Client: The target is an NAD(P)-binding domain-containing protein from Prochlorococcus.

Target sequence: MKIAITGASGKTGYRITEEAVKKGIKVKQIVRKNSKIPKNLKNTETFRISLDNKVALDKALENVDALIIATGARASLDLTGPAKVDALGVYRQLQSCKRVGIKRVILVSSLCTGKFFHPLNLFGLILIWKKIGENFLKNQNFDWTIIRPGGLKEIEKIKDENIDYSKEDTQFKGSIPRRLVAKCCIDSLSNKQSFNKTIEVTSSSENKKVSFKKAMQNI

Starting minibinder: GLSPEEDRALYEEASREFARSVSDEAVMAMAKLLEDTAEELAKEDSNAANAVLEVAREVAEFFFYDVTIEIEEEDGEVTITITLRPRDGRRRR

The predicted pose of the binder on its target:
């Protein structure tokens, strides 16, 4: 199995790449020209392109089975700023998938996406633009999965962090280590019960331990 | 602490009060941003424009507006007009 990951140099994206490589999945890292690649991933295939470059993007996405979109937005006071750019970037990636024949797409979004009463919207309408990005995916004929993580944490010690998987619009708060988000992305790739689902994920030591496979049977 | 159901109810009540408190001008500015975005996308892909317009309808509903979206095509140009009309629920007292 070979996959492409956009946003692969970001804090979540590089962890997705690491988890994929650990499972023997071949990865194309798709990053911007000046992105820094972690040392342990420098020998993994890398494409340094702009998502606006249709020809380069199509070439990068050739001969892969799935795309994982991890091009997150950062907070900004500019309403037309990074969040809008990243949502339009999702659209461009999906158009490339259609041109090259990729059907399996996983999008990393955010908890509370589409909630208008939320502090993150003060910073460039982040959750509104994330909803638009999700709609670009849902309104196309893909085998899609949308993963909405809660507040992202940098911790790597995850033994006591049990994921709460839930349906769209059921969680209002909570957090999750980026490492666990990465594991969710990889677990969803070939799990057909995750197709065409929006999965909200947070973690806590107080949650029951549930496998991704079993969780998908109840969503 | 509160149960998940009680937390949700408090959040929903606060969000309704917020929605009523935001000025018509602020809501119209958000709608204009989405209108302009949808118009630009419609030049190439009507499905992409519709993805934006779906959110515009949700914005209107959240802020207690009825929305009319008109799409006109002339000579290869697409014009999208979002019209907002306040609902009764927007003016609670």
């Amino acid at each position: 199995m070979k996959i492409a990951i956009t946003g692969a140099s970001g804090k979540t994206g590089y962890r997705i790449t690491e988890e994929a490589v650990k499972k023997g999945i071949k990865v194309k890292q798709i990053v911007r020209k000046n992105s820094k690649i972690p040392k342990n991933l420098k020998n993994t295939e890398t494409f340094r392109i702009s998502l606006d470059n249709k020809v380069a993007l199509d070439k990068a996405l050739e001969n892969v089975d799935a795309l994982i979109i991890a091009t997150g937005a950062r907070a900004s006071l500019d309403l037309t700023g990074p969040a809008k750019v990243d949502a339009l970037g999702v659209y461009r990636q999906l158009q490339s998938c259609k041109r090259v024949g990729i059907k399996r797409v996983i999008l990393v979004s955010s908890l509370c996406t589409g909630k208008f009463f939320h502090p993150l919207n003060l910073f460039g309408l982040i959750l509104i633009w994330k909803k638009i990005g999700e709609n670009f995916l849902k309104n196309q004929n893909f085998d899609w999965t949308i993963i909405r993580p809660g507040g992202l944490k940098e911790i790597e010690k995850i033994k006591d962090e049990n994921i709460d998987y839930s349906k769209e619009d059921t969680q209002f708060k909570g957090s999750i280590p980026r490492r666990l988000v990465a594991k969710c992305c990889i677990d969803s790739l070939s799990n057909k019960q995750s197709f065409n689902k929006t999965i909200e994920v947070t973690s806590s030591s107080e949650n029951k331990k549930v496998s991704f496979k079993k969780a998908m049977q109840n969503i | 602490g509160l149960s998940p159901e009680e937390d949700r109810a408090l959040y929903e009540e606060a969000s309704r009060e917020f929605a009523r408190s935001v000025s018509d001008e602020a809501v119209m500015a958000m709608a204009k941003l989405l209108e302009d975005t949808a118009e630009e996308l419609a030049k190439e892909d009507s499905n992409a424009a519709n993805a934006v317009l779906e959110v515009a309808r949700e914005v209107a509903e959240f802020f207690f507006y009825d929305v009319t979206i008109e799409i006109e095509e002339e000579d290869g140009e697409v014009t999208i007009t979002i019209t907002l009309r306040p609902r009764d629920g927007r003016r609670r007292r």

Consultant: All structures here, and all verdicts on whether binding rises, falls or holds steady, are computed rather than measured.

Client: The first variant makes R8V and Y11W in the binder's first helix. Both original residues touch target F172, and Y11 also lies against target F117 and hydrogen-bonds to its backbone. What happens?

Consultant: The pair is expected to hurt binding. V8 still reaches F172, but W11 keeps only the contact with F117, without the hydrogen bond. Losing the tyrosine hydroxyl may be the cost, though the two substitutions can't be separated.

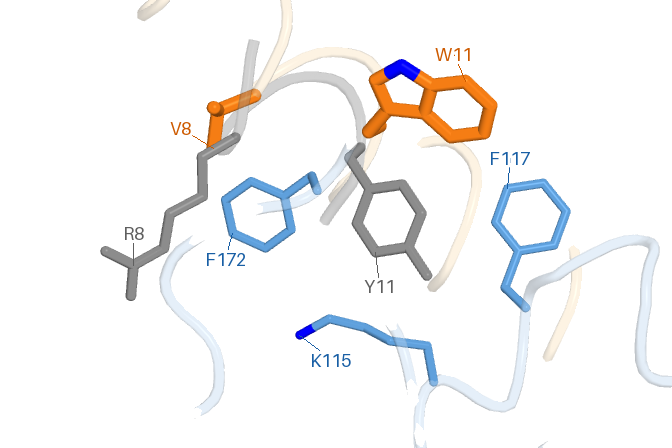
R8V and Y11W near target K115, F117 and F172, with old side chains gray, new ones orange and target residues blue. In every panel, a dashed line is a polar contact in that particular model; the description keeps to bonds found in a majority of the models.

Client: Back on the starting design, what about A51L with D88E? Binder A51, in helix 3, touches target N135 and F136 and has a backbone hydrogen bond to N135. Binder D88 is a loop residue with no lasting target contact.

Consultant: This is predicted to boost binding and becomes the best design so far. L51 rests on target F136 and N139, while E88 stays uninvolved. Binder T37 gains target L88, although some contacts go, including the salt bridge from binder D7 to target K173. Leucine plausibly covers the F136 ring better, but D88E may contribute.

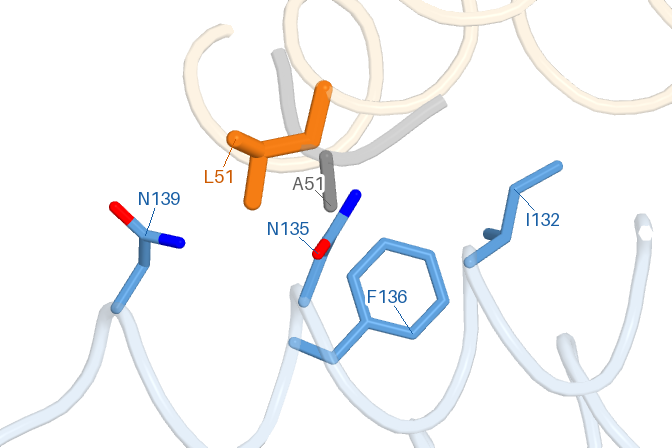
A51L beside target I132, N135, F136 and N139.

Client: With those carried forward, how do E58Y and F62T fare? Both helix 3 residues lean on target F116.

Consultant: They are expected to hurt badly. The binder can't be placed reliably, so there are no new contacts to read. Threonine may be too small and polar to replace a ring against F116, but E58Y could also be responsible.

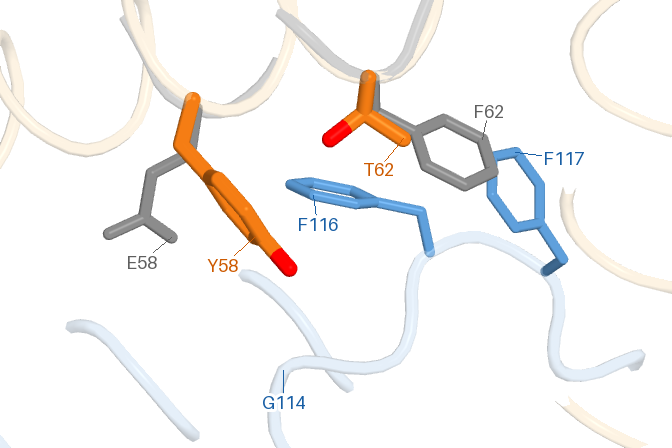
E58Y and F62T with target G114, F116 and F117.

Client: And L51Q alone, replacing the leucine against target F136 and N139?

Consultant: That is predicted to diminish binding. Glutamine touches the same residues and even adds a hydrogen bond to N139. This suggests that nonpolar surface beside F136 is worth more than a polar bond competing with water.

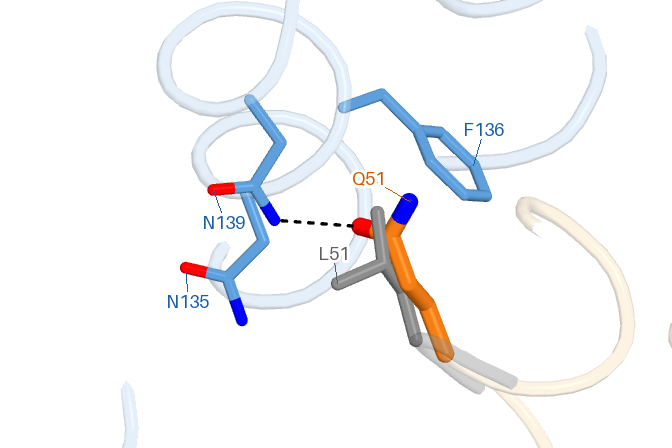
L51Q next to target N135, F136 and N139.

Client: Next come F18V, L34K and F63Y, one in each helix. Binder F18 sits against target F117, L34 meets target W129, and F63 grazes target F116.

Consultant: Together they are predicted to diminish binding sharply, and no dependable arrangement of the complex emerges. Putting a charge against W129 and shrinking F18 are both plausible causes, but neither is isolated.

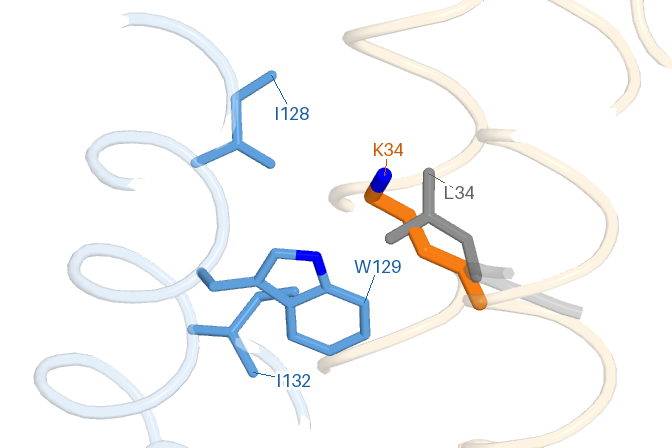
L34K near target I128, W129 and I132.

Client: What about A48G with F62L? In helix 3, A48 nestles against target Y91 and F136, and F62 against target F116.

Consultant: This variant is expected to hurt a great deal. G48 only skims its former partners, and L62 shifts to target F117. Binder Y11 gains hydrogen bonds to the backbone of target K115 and H118, but binder A14 leaves F117 and D45 stops lying against Y91. Glycine removes a methyl group and tends to loosen helices, which may add to the loss of the ring at 62.

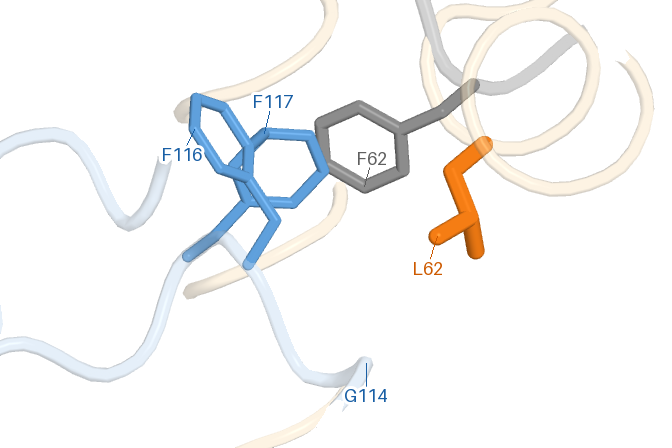
F62L with target G114, F116 and F117.

Client: Suppose that alanine beside target Y91 and F136 grows instead, with A48I alone?

Consultant: That too is predicted to diminish binding greatly. I48 touches both rings, but binder D45 loses its hydrogen bond and its contact with Y91, and binder T37 moves from target L88 to K84. The branched side chain probably crowds a space suited to alanine.

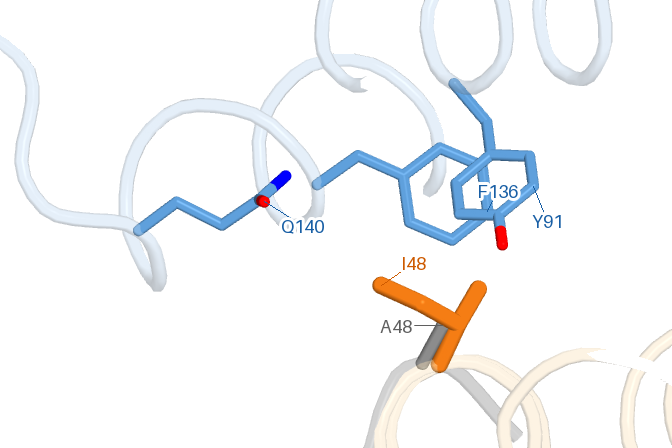
A48I beside target Y91, F136 and Q140.

Client: How about R8E, V67P and T68E? In the best design so far, neither R8 in helix 1 nor the two strand residues consistently touch the target.

Consultant: The trio is expected to help, and all three are carried forward. None of the new residues makes a lasting target contact either, so the contacts don't explain the gain.

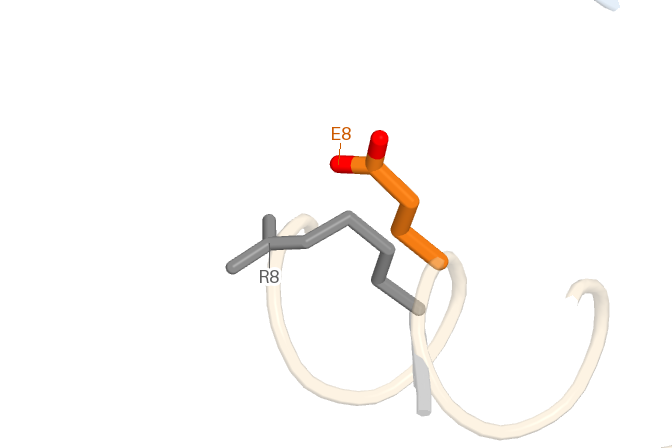
R8E, with no target residue close enough to be drawn.

Client: Now F18M on its own, where the binder's ring lies against target F117?

Consultant: It is expected to hurt. M18 leaves F117 and merely brushes target P119 and L120. Binder A14 loses F117 as well, though V59 gains target I128. A flexible chain apparently can't replace the fit between two aromatic rings.

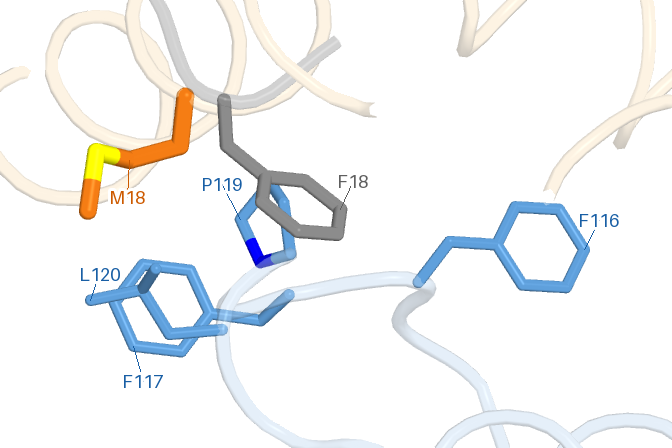
F18M among target F116, F117, P119 and L120.

Client: What do F18I, E40Q and L41W do? F18 meets target F117. In helix 2, E40 forms a salt bridge with target R92, and L41 sits among target L88, Y91 and F136.

Consultant: They are predicted to diminish binding severely, leaving the binder's position uncertain. Tryptophan may overfill the leucine's site, but the variant also gives up a charge and the ring at 18, so the blame can't be assigned.

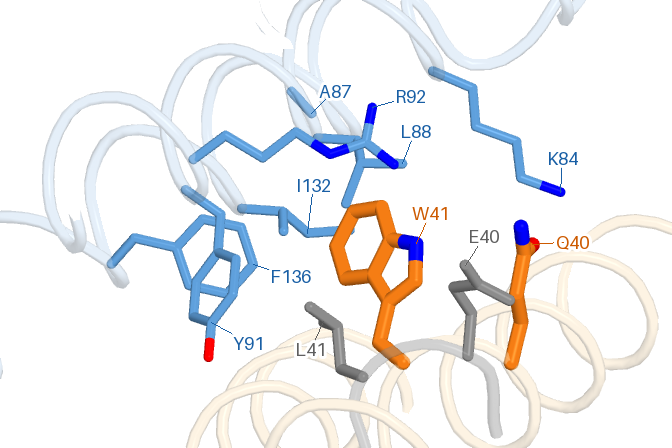
E40Q and L41W with target residues including L88, Y91, R92 and F136.

Client: And Y11W, E40Y and A48Q? Binder Y11 touches target F117 and bonds to its backbone, E40 pairs with target R92, and A48 contacts target Y91 and F136.

Consultant: This combination is expected to hurt substantially. W11 moves to target H118, P119 and L120, Y40 meets target L88, and Q48 adds target Q140 to its neighbors. Binder A14, S15 and F18 all lose F117. Helix 1 seems to slip off that ring, which could account for much of the damage.

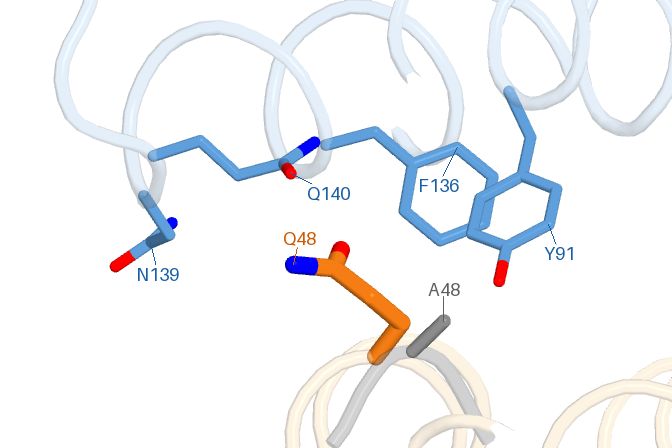
A48Q near target Y91, F136, N139 and Q140.

Client: Take S15I, T37M and A48G. Binder S15 touches target F117, T37 touches target L88 and W129, and A48 touches target Y91 and F136.

Consultant: These are predicted to diminish binding steeply, with no trustworthy model of the complex. Two small interface residues grow while another loses its side chain, and any of these could spoil a close fit.

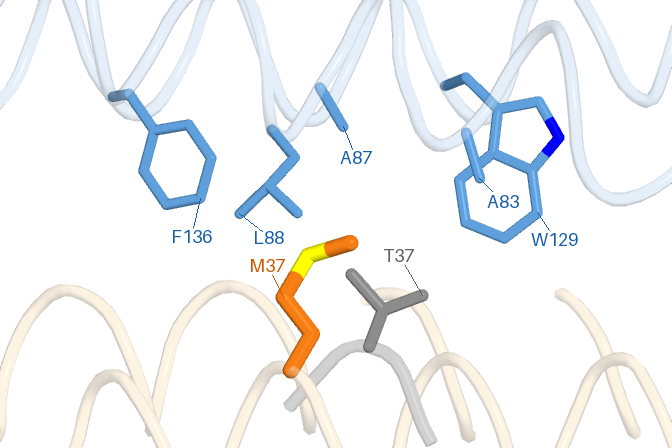
T37M with target A83, A87, L88, W129 and F136.

Client: What about M30I, in helix 2, where methionine rests on target L125?

Consultant: It is predicted to boost binding, making this the best design so far. I30 keeps L125. Farther away, binder D7 and E8 meet target F172, and D7 regains its salt bridge to target K173. Meanwhile binder T37, E40 and A48 lose target L88, R92 and F136, respectively. The less flexible isoleucine may seat the binder a little differently while preserving a hydrophobic contact.

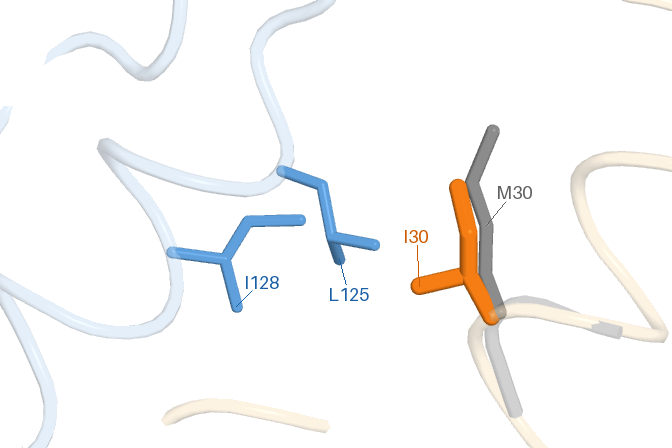
M30I beside target L125 and I128.

Client: Building on that, how do L51V and F62D fare? Binder L51 now touches target N135, F136 and N139, and F62 touches target F116 and F117.

Consultant: The pair is expected to hurt. Both new residues keep those neighbors, and binder A19 and F63 gain contact with F117, but Y11 loses its hold on target K115 and F117, hydrogen bond included. Aspartate is probably a poor partner for aromatic rings, and valine offers less surface than leucine.

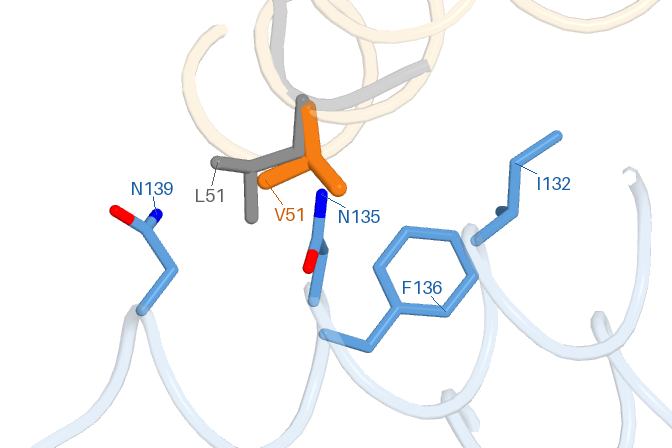
L51V near target I132, N135, F136 and N139.

Client: And E8V, A14M and F18S, all in helix 1? E8 touches target F172, while A14 and F18 flank target F117.

Consultant: This variant is predicted to diminish binding. V8 keeps F172 and S18 keeps F117, but M14 finds no stable partner. Binder Y11 and S15 lose F117 as V22 picks it up, suggesting that the helix slides when its pattern of small and large side chains changes.

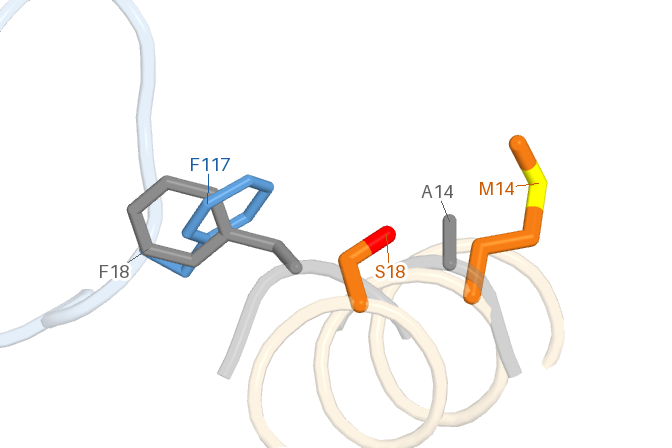
A14M and F18S near target F117, with the old binder laid onto the new pose.

Client: What does S15E do alone? The binder's serine lies against target F117.

Consultant: It is expected to hurt considerably. E15 still touches F117, but binder D7 and E8 lose target F172, and the salt bridge to target K173 goes. A longer, charged side chain beside the ring may displace the start of helix 1.

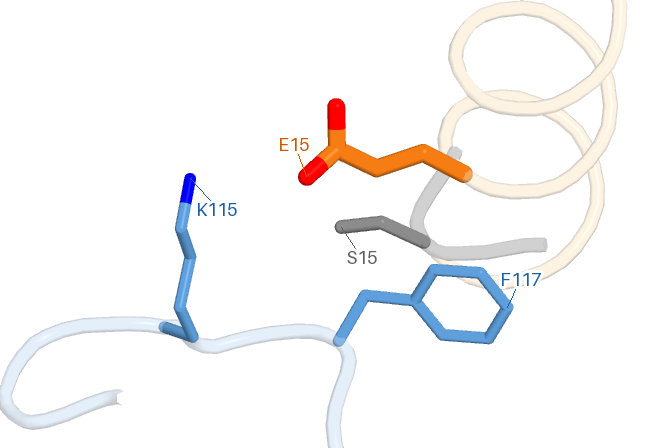
S15E with target K115 and F117.

Client: How about E44K? This helix 2 glutamate makes only glancing contact with target Y91.

Consultant: The reversal is predicted to diminish binding strongly. K44 has no persistent target contact, and binder D7 and E8 again lose their hold on the target's F172 and K173 patch. Repulsion from this lysine-rich target is possible, but the local contacts don't explain so large an effect.

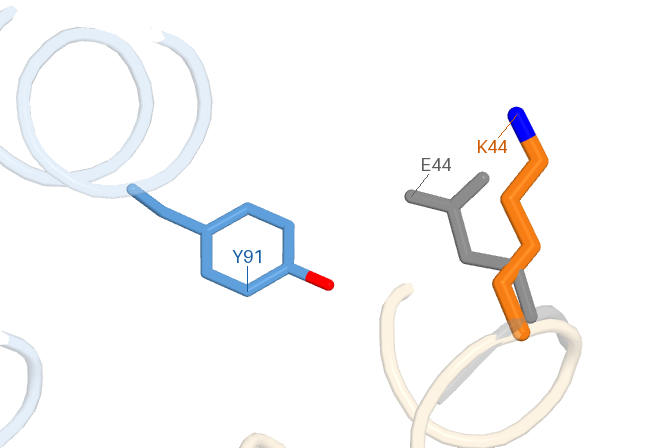
E44K near target Y91.

Client: Which design comes out best overall?

Consultant: The one carrying R8E, M30I, A51L, V67P, T68E and D88E. It is predicted to bind far better than the start, and its interface is modelled with confidence.

Its sequence: GLSPEEDEALYEEASREFARSVSDEAVMAIAKLLEDTAEELAKEDSNAANLVLEVAREVAEFFFYDPEIEIEEEDGEVTITITLRPREGRRRR

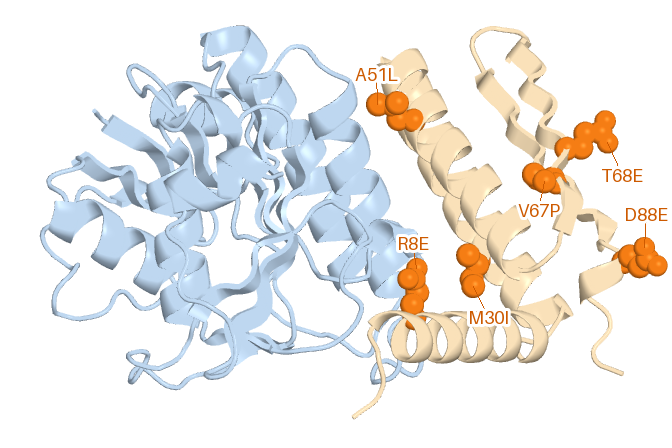
The whole final complex, with the target pale blue, the binder pale orange and side chains that differ from the start as orange spheres.

Client: So what does this target want from a binder?

Consultant: The predictions favor three helices fitted closely around the target's aromatic and other hydrophobic side chains. Helix 1 cradles target F117 with aromatic Y11 and F18 and small A14 and S15, and Y11 adds a hydrogen bond to the target backbone. Helix 2 places isoleucine at 30 against target L125, L34 and T37 against target W129, and L41 among target L88, Y91 and F136. In helix 3, the favored residues are alanine at 48 beside Y91, leucine at 51 over F136, and phenylalanine at 62 against target F116 and F117. The evidence for binder positions 11, 14, 34, 37, 41 and 62 comes only from combined substitutions.

Around that core, the predictions favor acidic residues: binder D7, E12 and E40 pair with target K173, K115 and K84, respectively, and binder D45 hydrogen-bonds to Y91. They argue against enlarging positions 15 or 48, removing the ring at 18, putting polar side chains on the hydrophobic contacts, and placing lysine at 44.